# Designing a nanobody against Endoribonuclease L-PSP

The target, Endoribonuclease L-PSP: MGDIVDVPGVTTGTSPYPSARRVGDLVFVSGQVSFDDTGHVVGTDVVEQTRHSLTRLDRVLAAAGTTLHDIASATVYLANAGDAPRFNEEWMRWFAAEHRPARATVVADLLDPQLLVEIQAIAVTGRGSTEGKEAE

The starting nanobody, numbered sequentially like the target: QVQLQESGGGSVQAGGSLRLSCVASGSISDFYLMDWYRQAPGKQRELVAGINRWGNIIYGDFVKGRFTISRDNAKNTVYLQMDSLKPEDTAVYYCAAIVRDTSGYSGEYWGHGTQVTVSS

Every structure and binding outcome described here is a computational prediction, not a measurement.

## Around the target's Arg93 and Asp58

Problem: A variant of the starting nanobody has asparagine in place of Leu33, threonine in place of Asp35, serine in place of Asn52 and aspartate in place of Glu108. On the target, Leu33 rests against Arg93 and Trp94, Asp35 forms a salt bridge with Arg93, Asn52 hydrogen-bonds to the Arg93 backbone, and Glu108 grazes Arg51. What happens?

Solution: The modelled interaction gets much weaker, and no reliable binding arrangement emerges. Three swaps disturb contacts with Arg93 at once, which is a plausible cause. The starting design remains the parent sequence, the best so far and the basis for the next variant.

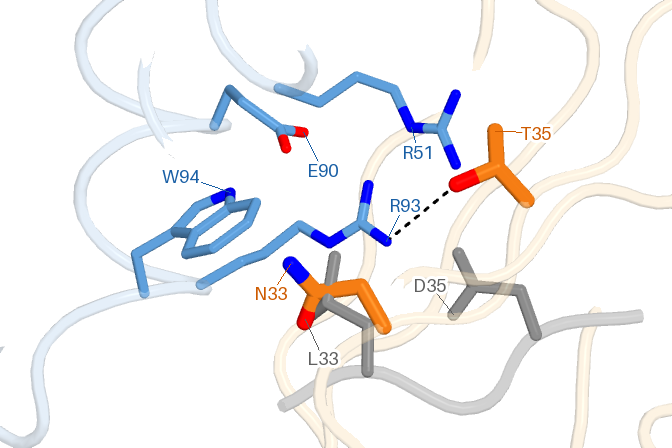
Asparagine in place of Leu33 and threonine in place of Asp35 near the target's Arg93 and Trp94, with old side chains gray, new ones orange and target residues blue. Throughout, dashed lines are the polar contacts of just the one model drawn; the description keeps to bonds found in a majority of the models.

Problem: Take tyrosine in place of Leu33, beside the target's Arg93 and Trp94, and lysine in place of Gly107, which brushes the target's Thr55. How does this variant compare?

Solution: Predicted binding is weaker, so the parent sequence stays. Tyr33 keeps leucine's contacts and adds hydrogen bonds to the target's Arg51 and Glu90, while Lys107 finds no steady partner. However, the binder's Tyr105 and Ser106 lose their hydrogen bonds to the target's Arg59, which may outweigh the gain.

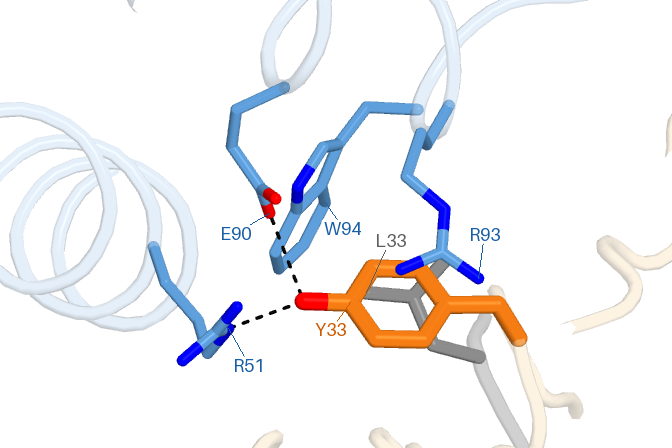
Tyrosine in place of Leu33, with the target's Arg51, Glu90, Arg93 and Trp94.

Problem: In CDR3, the third binding loop, Ile98 lies against the target's Arg51 and Trp94. Its neighbor Arg100 forms a salt bridge with the target's Asp58, hydrogen-bonds to the Asp58 and Thr66 backbones, and touches Ala62. What follows from valine in place of Ile98 and isoleucine in place of Arg100?

Solution: The modelled interaction weakens, and neither swap is kept. The binder shifts, leaving Val98 only faint contacts and Ile100 no steady ones. The binder's Arg53 now pairs with Asp58, but this apparently cannot make up for arginine's lost bonds at position 100.

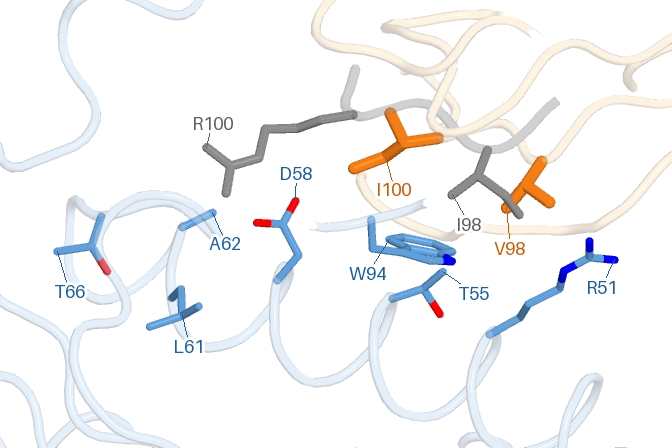
Valine in place of Ile98 and isoleucine in place of Arg100, with target residues including Arg51, Asp58 and Trp94.

Problem: A variant carries tyrosine in place of Arg53, aspartate in place of Arg100, serine in place of Gly104 and proline in place of Tyr105. On the target, Arg53 hydrogen-bonds to His69, Arg100 pairs with Asp58, Gly104 skims Arg59 and Ala62, and Tyr105 lies against Arg59 and hydrogen-bonds to it. What is the effect?

Solution: The result is a much weaker modelled interaction, and the parent sequence stands. In a shifted complex, Tyr53 and Ser104 lack steady contacts, Asp100 only grazes Arg59, and the Pro105 backbone bonds to the target's His52. Reversing the charge at position 100 probably contributes, since aspartate would repel Asp58.

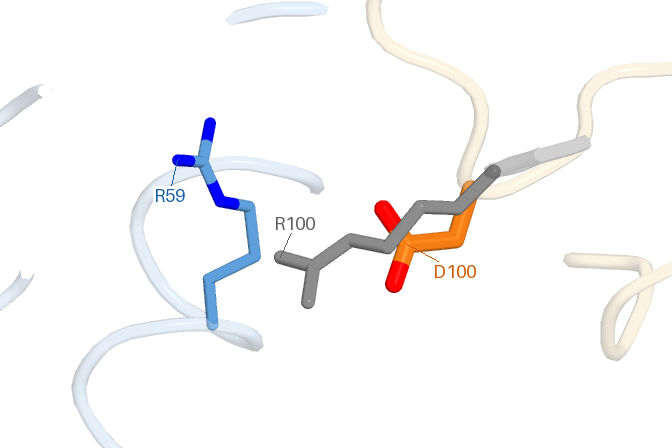
Aspartate in place of Arg100 near the target's Arg59, with the old binder superimposed on the new pose.

Problem: Leu33 and Asp35 both engage the target's Arg93. How does the binder fare with phenylalanine in place of Leu33 and threonine in place of Asp35?

Solution: Binding is predicted to be far weaker, with no dependable placement, and the variant is dropped. Threonine cannot supply the charge for a salt bridge, and the rigid ring may fit poorly where leucine sat.

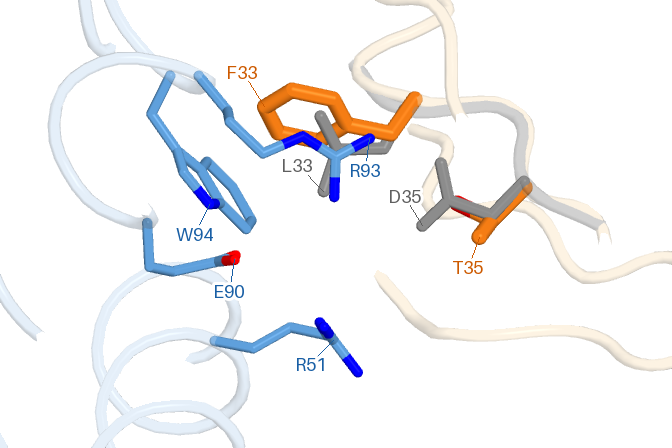
Phenylalanine in place of Leu33 and threonine in place of Asp35, overlaid on the earlier pose beside the target's Arg93 and Trp94.

## The patch around the target's Trp94

Problem: Consider arginine in place of Asp30, leucine in place of Tyr32, alanine in place of Leu33 and alanine in place of Val99. Asp30 and Val99 have no steady contacts. Tyr32 hydrogen-bonds to the target's Asp58 and lies against Asp58, Leu68 and Trp94, while Leu33 meets Arg93 and Trp94. Which way does binding move?

Solution: The modelled interaction becomes much weaker, so the parent sequence is retained. The binder has no convincing position on the target, perhaps because shrinking two adjacent side chains leaves Trp94 poorly covered.

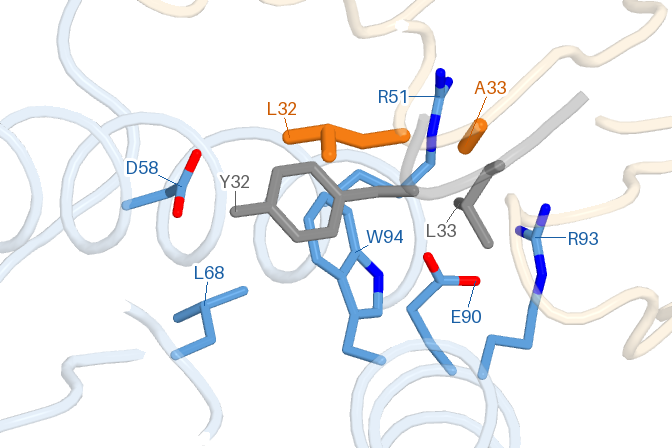
Leucine in place of Tyr32 and alanine in place of Leu33, with target residues including Asp58, Leu68 and Trp94.

Problem: Now take phenylalanine in place of Tyr32, whose contacts include the hydrogen bond to the target's Asp58, and proline in place of Ile57, which has no steady contact. What is the outcome?

Solution: The modelled interaction gets stronger, and this variant becomes the parent sequence. Phe32 gives up the hydrogen bond but still presses against the target's Asp58, Leu68 and Trp94, suggesting that the ring matters more than the hydroxyl. Pro57 makes no steady contact but might stiffen CDR2, so either swap could be responsible.

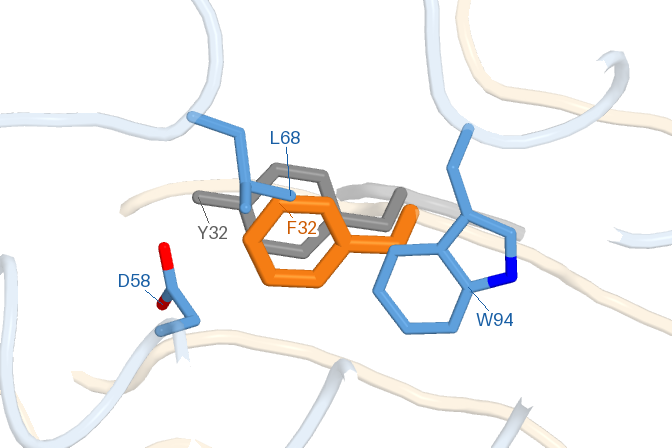
Phenylalanine in place of Tyr32, with the target's Asp58, Leu68 and Trp94.

Problem: Asp30 has no steady partner, whereas Trp54 in CDR2 touches the target's His69, Trp94, Phe95 and Ala96. What comes of isoleucine in place of Asp30 and phenylalanine in place of Trp54?

Solution: Predicted binding strengthens, and both swaps join the parent sequence. Phe54 retains His69, Phe95 and Ala96 but no longer reaches Trp94, and Ile30 has no steady contact. A single ring seems sufficient here, although the contacts do not explain the gain.

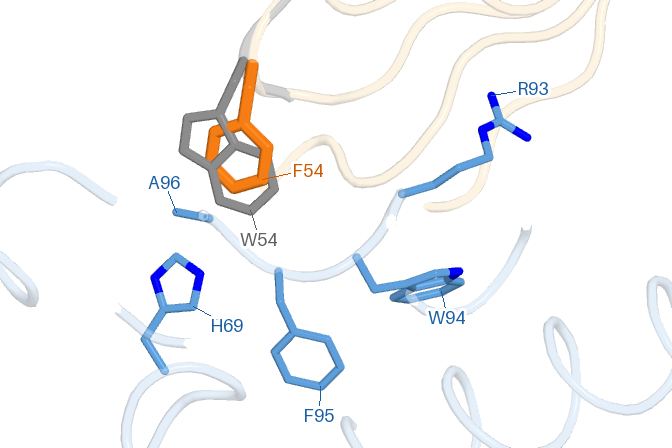
Phenylalanine in place of Trp54, with target residues including His69, Phe95 and Ala96.

Problem: Phe32 covers the target's Asp58, Leu68 and Trp94, and Phe54 covers His69, Phe95 and Ala96. What happens with methionine in place of Phe32 and leucine in place of Phe54?

Solution: The modelled interaction weakens sharply, and both phenylalanines stay. Met32 loses Leu68, and Leu54 keeps only Ala96. Both replacements are hydrophobic, so the broad, flat shape of a ring probably matters at one or both sites.

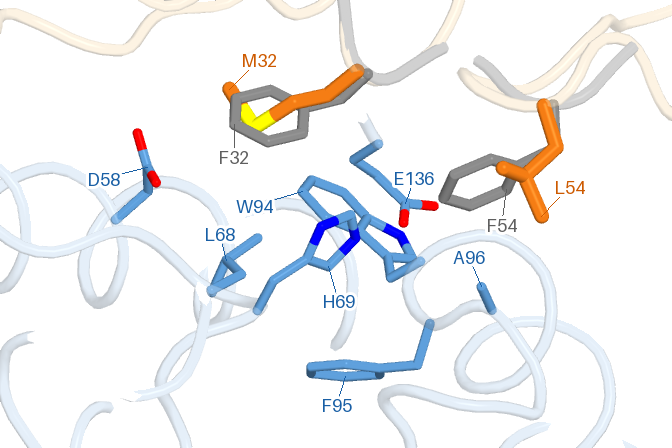
Methionine in place of Phe32 and leucine in place of Phe54, with target residues including Leu68, His69, Trp94 and Ala96.

Problem: A variant has asparagine in place of Leu33, glutamine in place of Asn52, valine in place of Ile98 and leucine in place of Gly107. On the target, Leu33 now touches Arg51, Arg93 and Trp94, Asn52 bonds to the Arg93 backbone, Ile98 meets Arg51, Thr55 and Trp94, and Gly107 brushes Thr55. How does it do?

Solution: The computed interaction is much weaker, with no settled binding position, and nothing is carried forward. A polar side chain at 33 may suit the Trp94 surface poorly, and the longer glutamine may misplace the bond to Arg93.

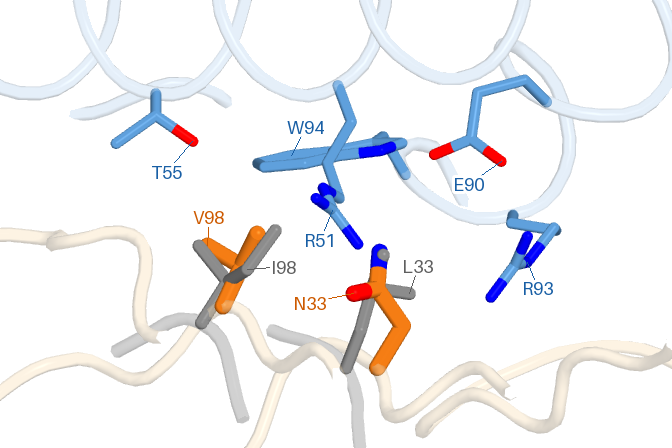
Valine in place of Ile98 and asparagine in place of Leu33, with target residues including Arg51, Arg93 and Trp94.

## The target helix from Arg51 to Ala62 and its surroundings

Problem: Take alanine in place of Gly50, lysine in place of Arg53, tyrosine in place of Phe54 and lysine in place of Ser106. On the target, Gly50 grazes Arg93, Arg53 now has no steady partner, and Phe54 covers His69, Phe95 and Ala96. Ser106 sits against Thr55 and hydrogen-bonds to Asp58 and, through its backbone, Arg59. What results?

Solution: The modelled interaction gets far weaker, leaving the parent sequence unchanged. No trustworthy complex forms. One possible reason is that lysine is too long for serine's close fit against the helix.

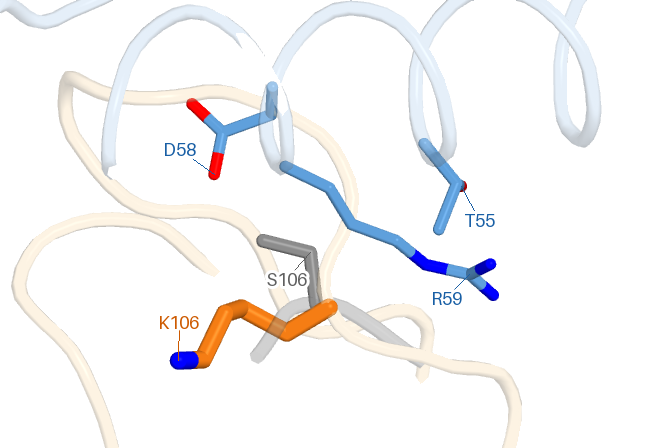
Lysine in place of Ser106, overlaid on the earlier pose with the target's Thr55, Asp58 and Arg59.

Problem: Another variant has arginine in place of Phe54, phenylalanine in place of Tyr105, threonine in place of Ser106 and tyrosine in place of Gly107. Phe54 lies by the target's His69, and the other three line the target helix at Thr55, Asp58 and Arg59. How does binding respond?

Solution: It is predicted to weaken greatly, and the variant, which cannot be placed reliably, is set aside. Losing the ring at 54, removing the hydroxyl at 105 and adding bulk beside the helix could each contribute.

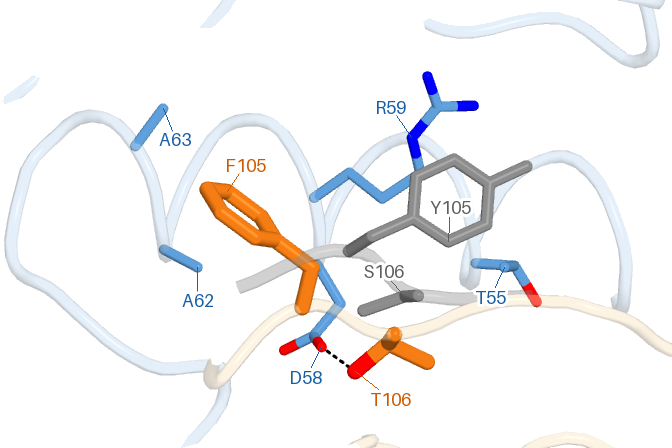
Threonine in place of Ser106 and phenylalanine in place of Tyr105, with target residues including Thr55, Asp58 and Arg59.

Problem: Gly50 only just reaches the target's Arg93, and Tyr105 hydrogen-bonds to the target's Arg59. What is the effect of glutamate in place of Gly50 and phenylalanine in place of Tyr105?

Solution: The modelled interaction is much weaker, and the parent sequence holds. Glu50 forms salt bridges with the target's Arg51 and Arg93 but sits near its negatively charged Glu90. The binder's Leu33 and Asp35 lose Arg93, and its Tyr37 loses a hydrogen bond to Arg51. Phe105 touches Arg59 without bonding to it. The new salt bridges seem to displace existing contacts instead of adding to them.

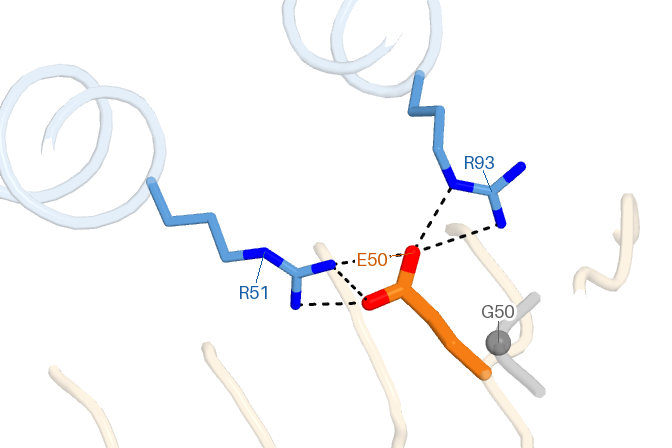
Glutamate in place of Gly50, with the target's Arg51 and Arg93.

Problem: Consider isoleucine in place of Phe31, glutamate in place of Asn56, valine in place of Ile98 and isoleucine in place of Val99. Only Ile98 has steady contacts, with the target's Arg51, Thr55 and Trp94. What happens?

Solution: The modelled interaction strengthens, making this the new parent sequence. Val98 keeps all of isoleucine's partners, while the other three positions still have none. Elsewhere, the binder's Glu108 gains packing and a hydrogen bond with the target's His52, possibly through a small adjustment of CDR3. No single swap can be credited, but Val98 is evidently tolerated despite appearing in two variants with weaker predicted binding.

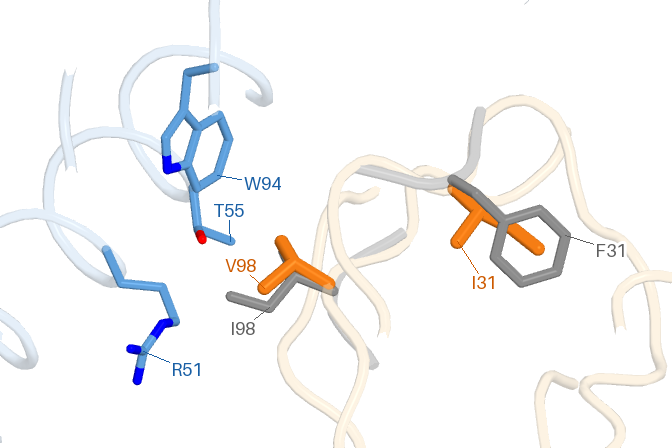
Valine in place of Ile98 and isoleucine in place of Phe31, with the target's Arg51, Thr55 and Trp94.

Problem: Asn52 bonds to the backbone of the target's Arg93, and Val98 nestles among the target's Arg51, Thr55 and Trp94. What follows from aspartate in place of Asn52 and glutamate in place of Val98?

Solution: Predicted binding becomes much weaker, and both swaps are discarded. Asp52 still touches Arg93 but loses the hydrogen bond, probably because it lacks asparagine's amide donor. Glu98 gains a salt bridge with Arg51, yet the binder's hydrogen bonds to the target's Arg59 and His52 disappear, suggesting that CDR3 sits less well.

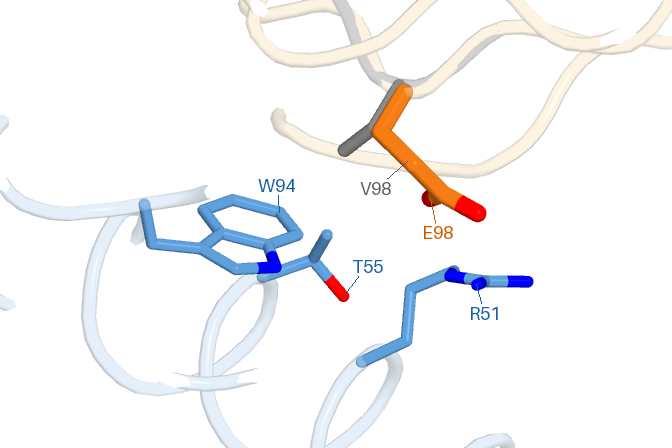
Glutamate in place of Val98, with the target's Arg51, Thr55 and Trp94.

Problem: A variant has histidine in place of Arg53, tryptophan in place of Arg100, aspartate in place of Ser106 and tyrosine in place of Glu108. On the target, Arg53 grazes Glu134 and Ala135, Arg100 and Ser106 both bond to Asp58, and Glu108 touches Arg51 and bonds to His52. How does it compare?

Solution: A far weaker interaction is predicted, with no credible binding position, so the parent sequence stays. The likely trouble is at Asp58, which would lose its positive partner and gain a negative neighbor.

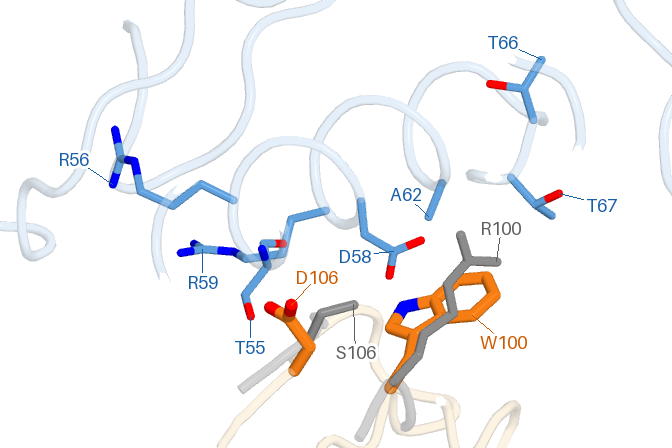
Aspartate in place of Ser106 and tryptophan in place of Arg100, with target residues including Asp58, Arg59 and Thr66.

## Across the whole interface

Problem: Take leucine in place of each of Ile31, Phe54 and Arg100, with alanine in place of Asp35. Ile31 has no steady contact. On the target, Asp35 pairs with Arg93, Arg100 pairs with Asp58, and Phe54 covers His69, Phe95 and Ala96. What is the result?

Solution: The modelled interaction weakens greatly, and the variant is not kept. The binder adopts a different position, with Leu54 touching only His69, Leu100 resting on the target's Arg59, and Leu31 and Ala35 lacking steady contacts. Removing both salt bridges probably frees it from its original orientation.

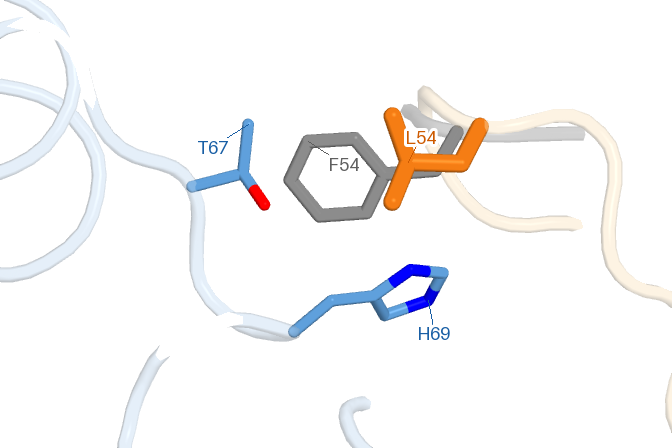
Leucine in place of Phe54 near the target's Thr67 and His69, with the old binder superimposed on the new pose.

Problem: A variant combines tyrosine in place of Leu33, leucine in place of Phe54, serine in place of Arg100 and phenylalanine in place of Tyr105. On the target, these positions engage the Trp94 patch, the His69 patch, Asp58 and Arg59, respectively. How does it fare?

Solution: The modelled interaction is much weaker, and the parent sequence is retained. The binder shifts: Tyr33 bonds to the target's Glu90, Leu54 keeps only His69, Ser100 grazes Thr55, and Phe105 moves to Val42. New salt bridges form elsewhere, but the binder's Tyr37 and Asn52 lose their hydrogen bonds. Too many anchoring contacts seem to change at once.

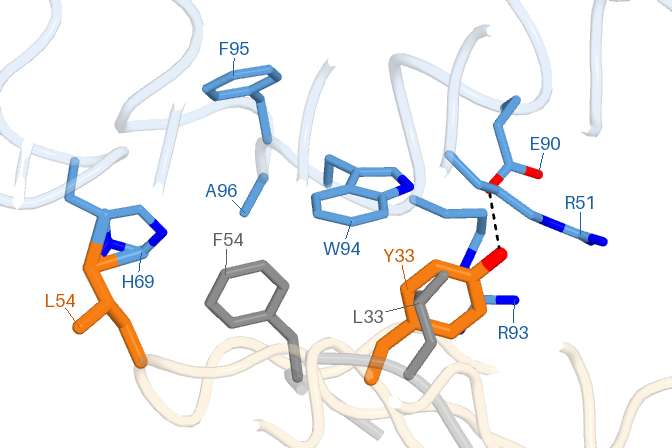
Tyrosine in place of Leu33 and leucine in place of Phe54, with target residues including His69, Glu90, Arg93 and Trp94.

## What the target wants from a binder

The best design carries Ile30, Ile31, Phe32, Phe54, Glu56, Pro57, Val98 and Ile99. Its interface is modelled with confidence, and its predicted interaction is much stronger than the starting nanobody's.

Its sequence: QVQLQESGGGSVQAGGSLRLSCVASGSISIIFLMDWYRQAPGKQRELVAGINRFGEPIYGDFVKGRFTISRDNAKNTVYLQMDSLKPEDTAVYYCAAVIRDTSGYSGEYWGHGTQVTVSS

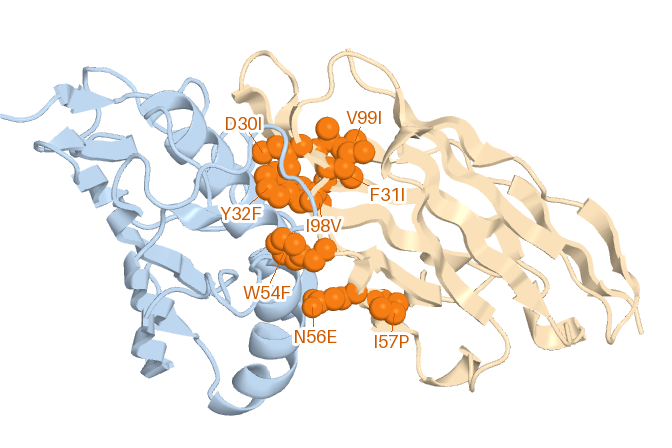
The whole final complex, with the target pale blue, the binder pale orange and side chains that differ from the start shown as orange spheres.

Because every variant combines swaps, preferences at single positions are inferences. The predictions favor hydrophobic cover around the target's Trp94: phenylalanine at binder position 32, leucine at 33 and a compact branched residue such as valine at 98. A second phenylalanine, at 54, suits the target's His69, Phe95 and Ala96.

They also favor keeping the surrounding polar network. The binder's Asp35 and Asn52 hold the target's Arg93, with the binder's Ile58 packed alongside, and Tyr37 bonds to the target's Arg51. In CDR3, Arg100 and the small Ser106 engage the target's Asp58, Tyr105 and the Ser106 backbone bond to Arg59, and Glu108 bonds to His52.

The predictions disfavor removing the charge at binder position 35 or 100, giving up the rings at 32 and 54, and adding bulk at 106 or 107. They also disfavor acidic residues at 50 or 98, whose new salt bridges come with the loss of established contacts.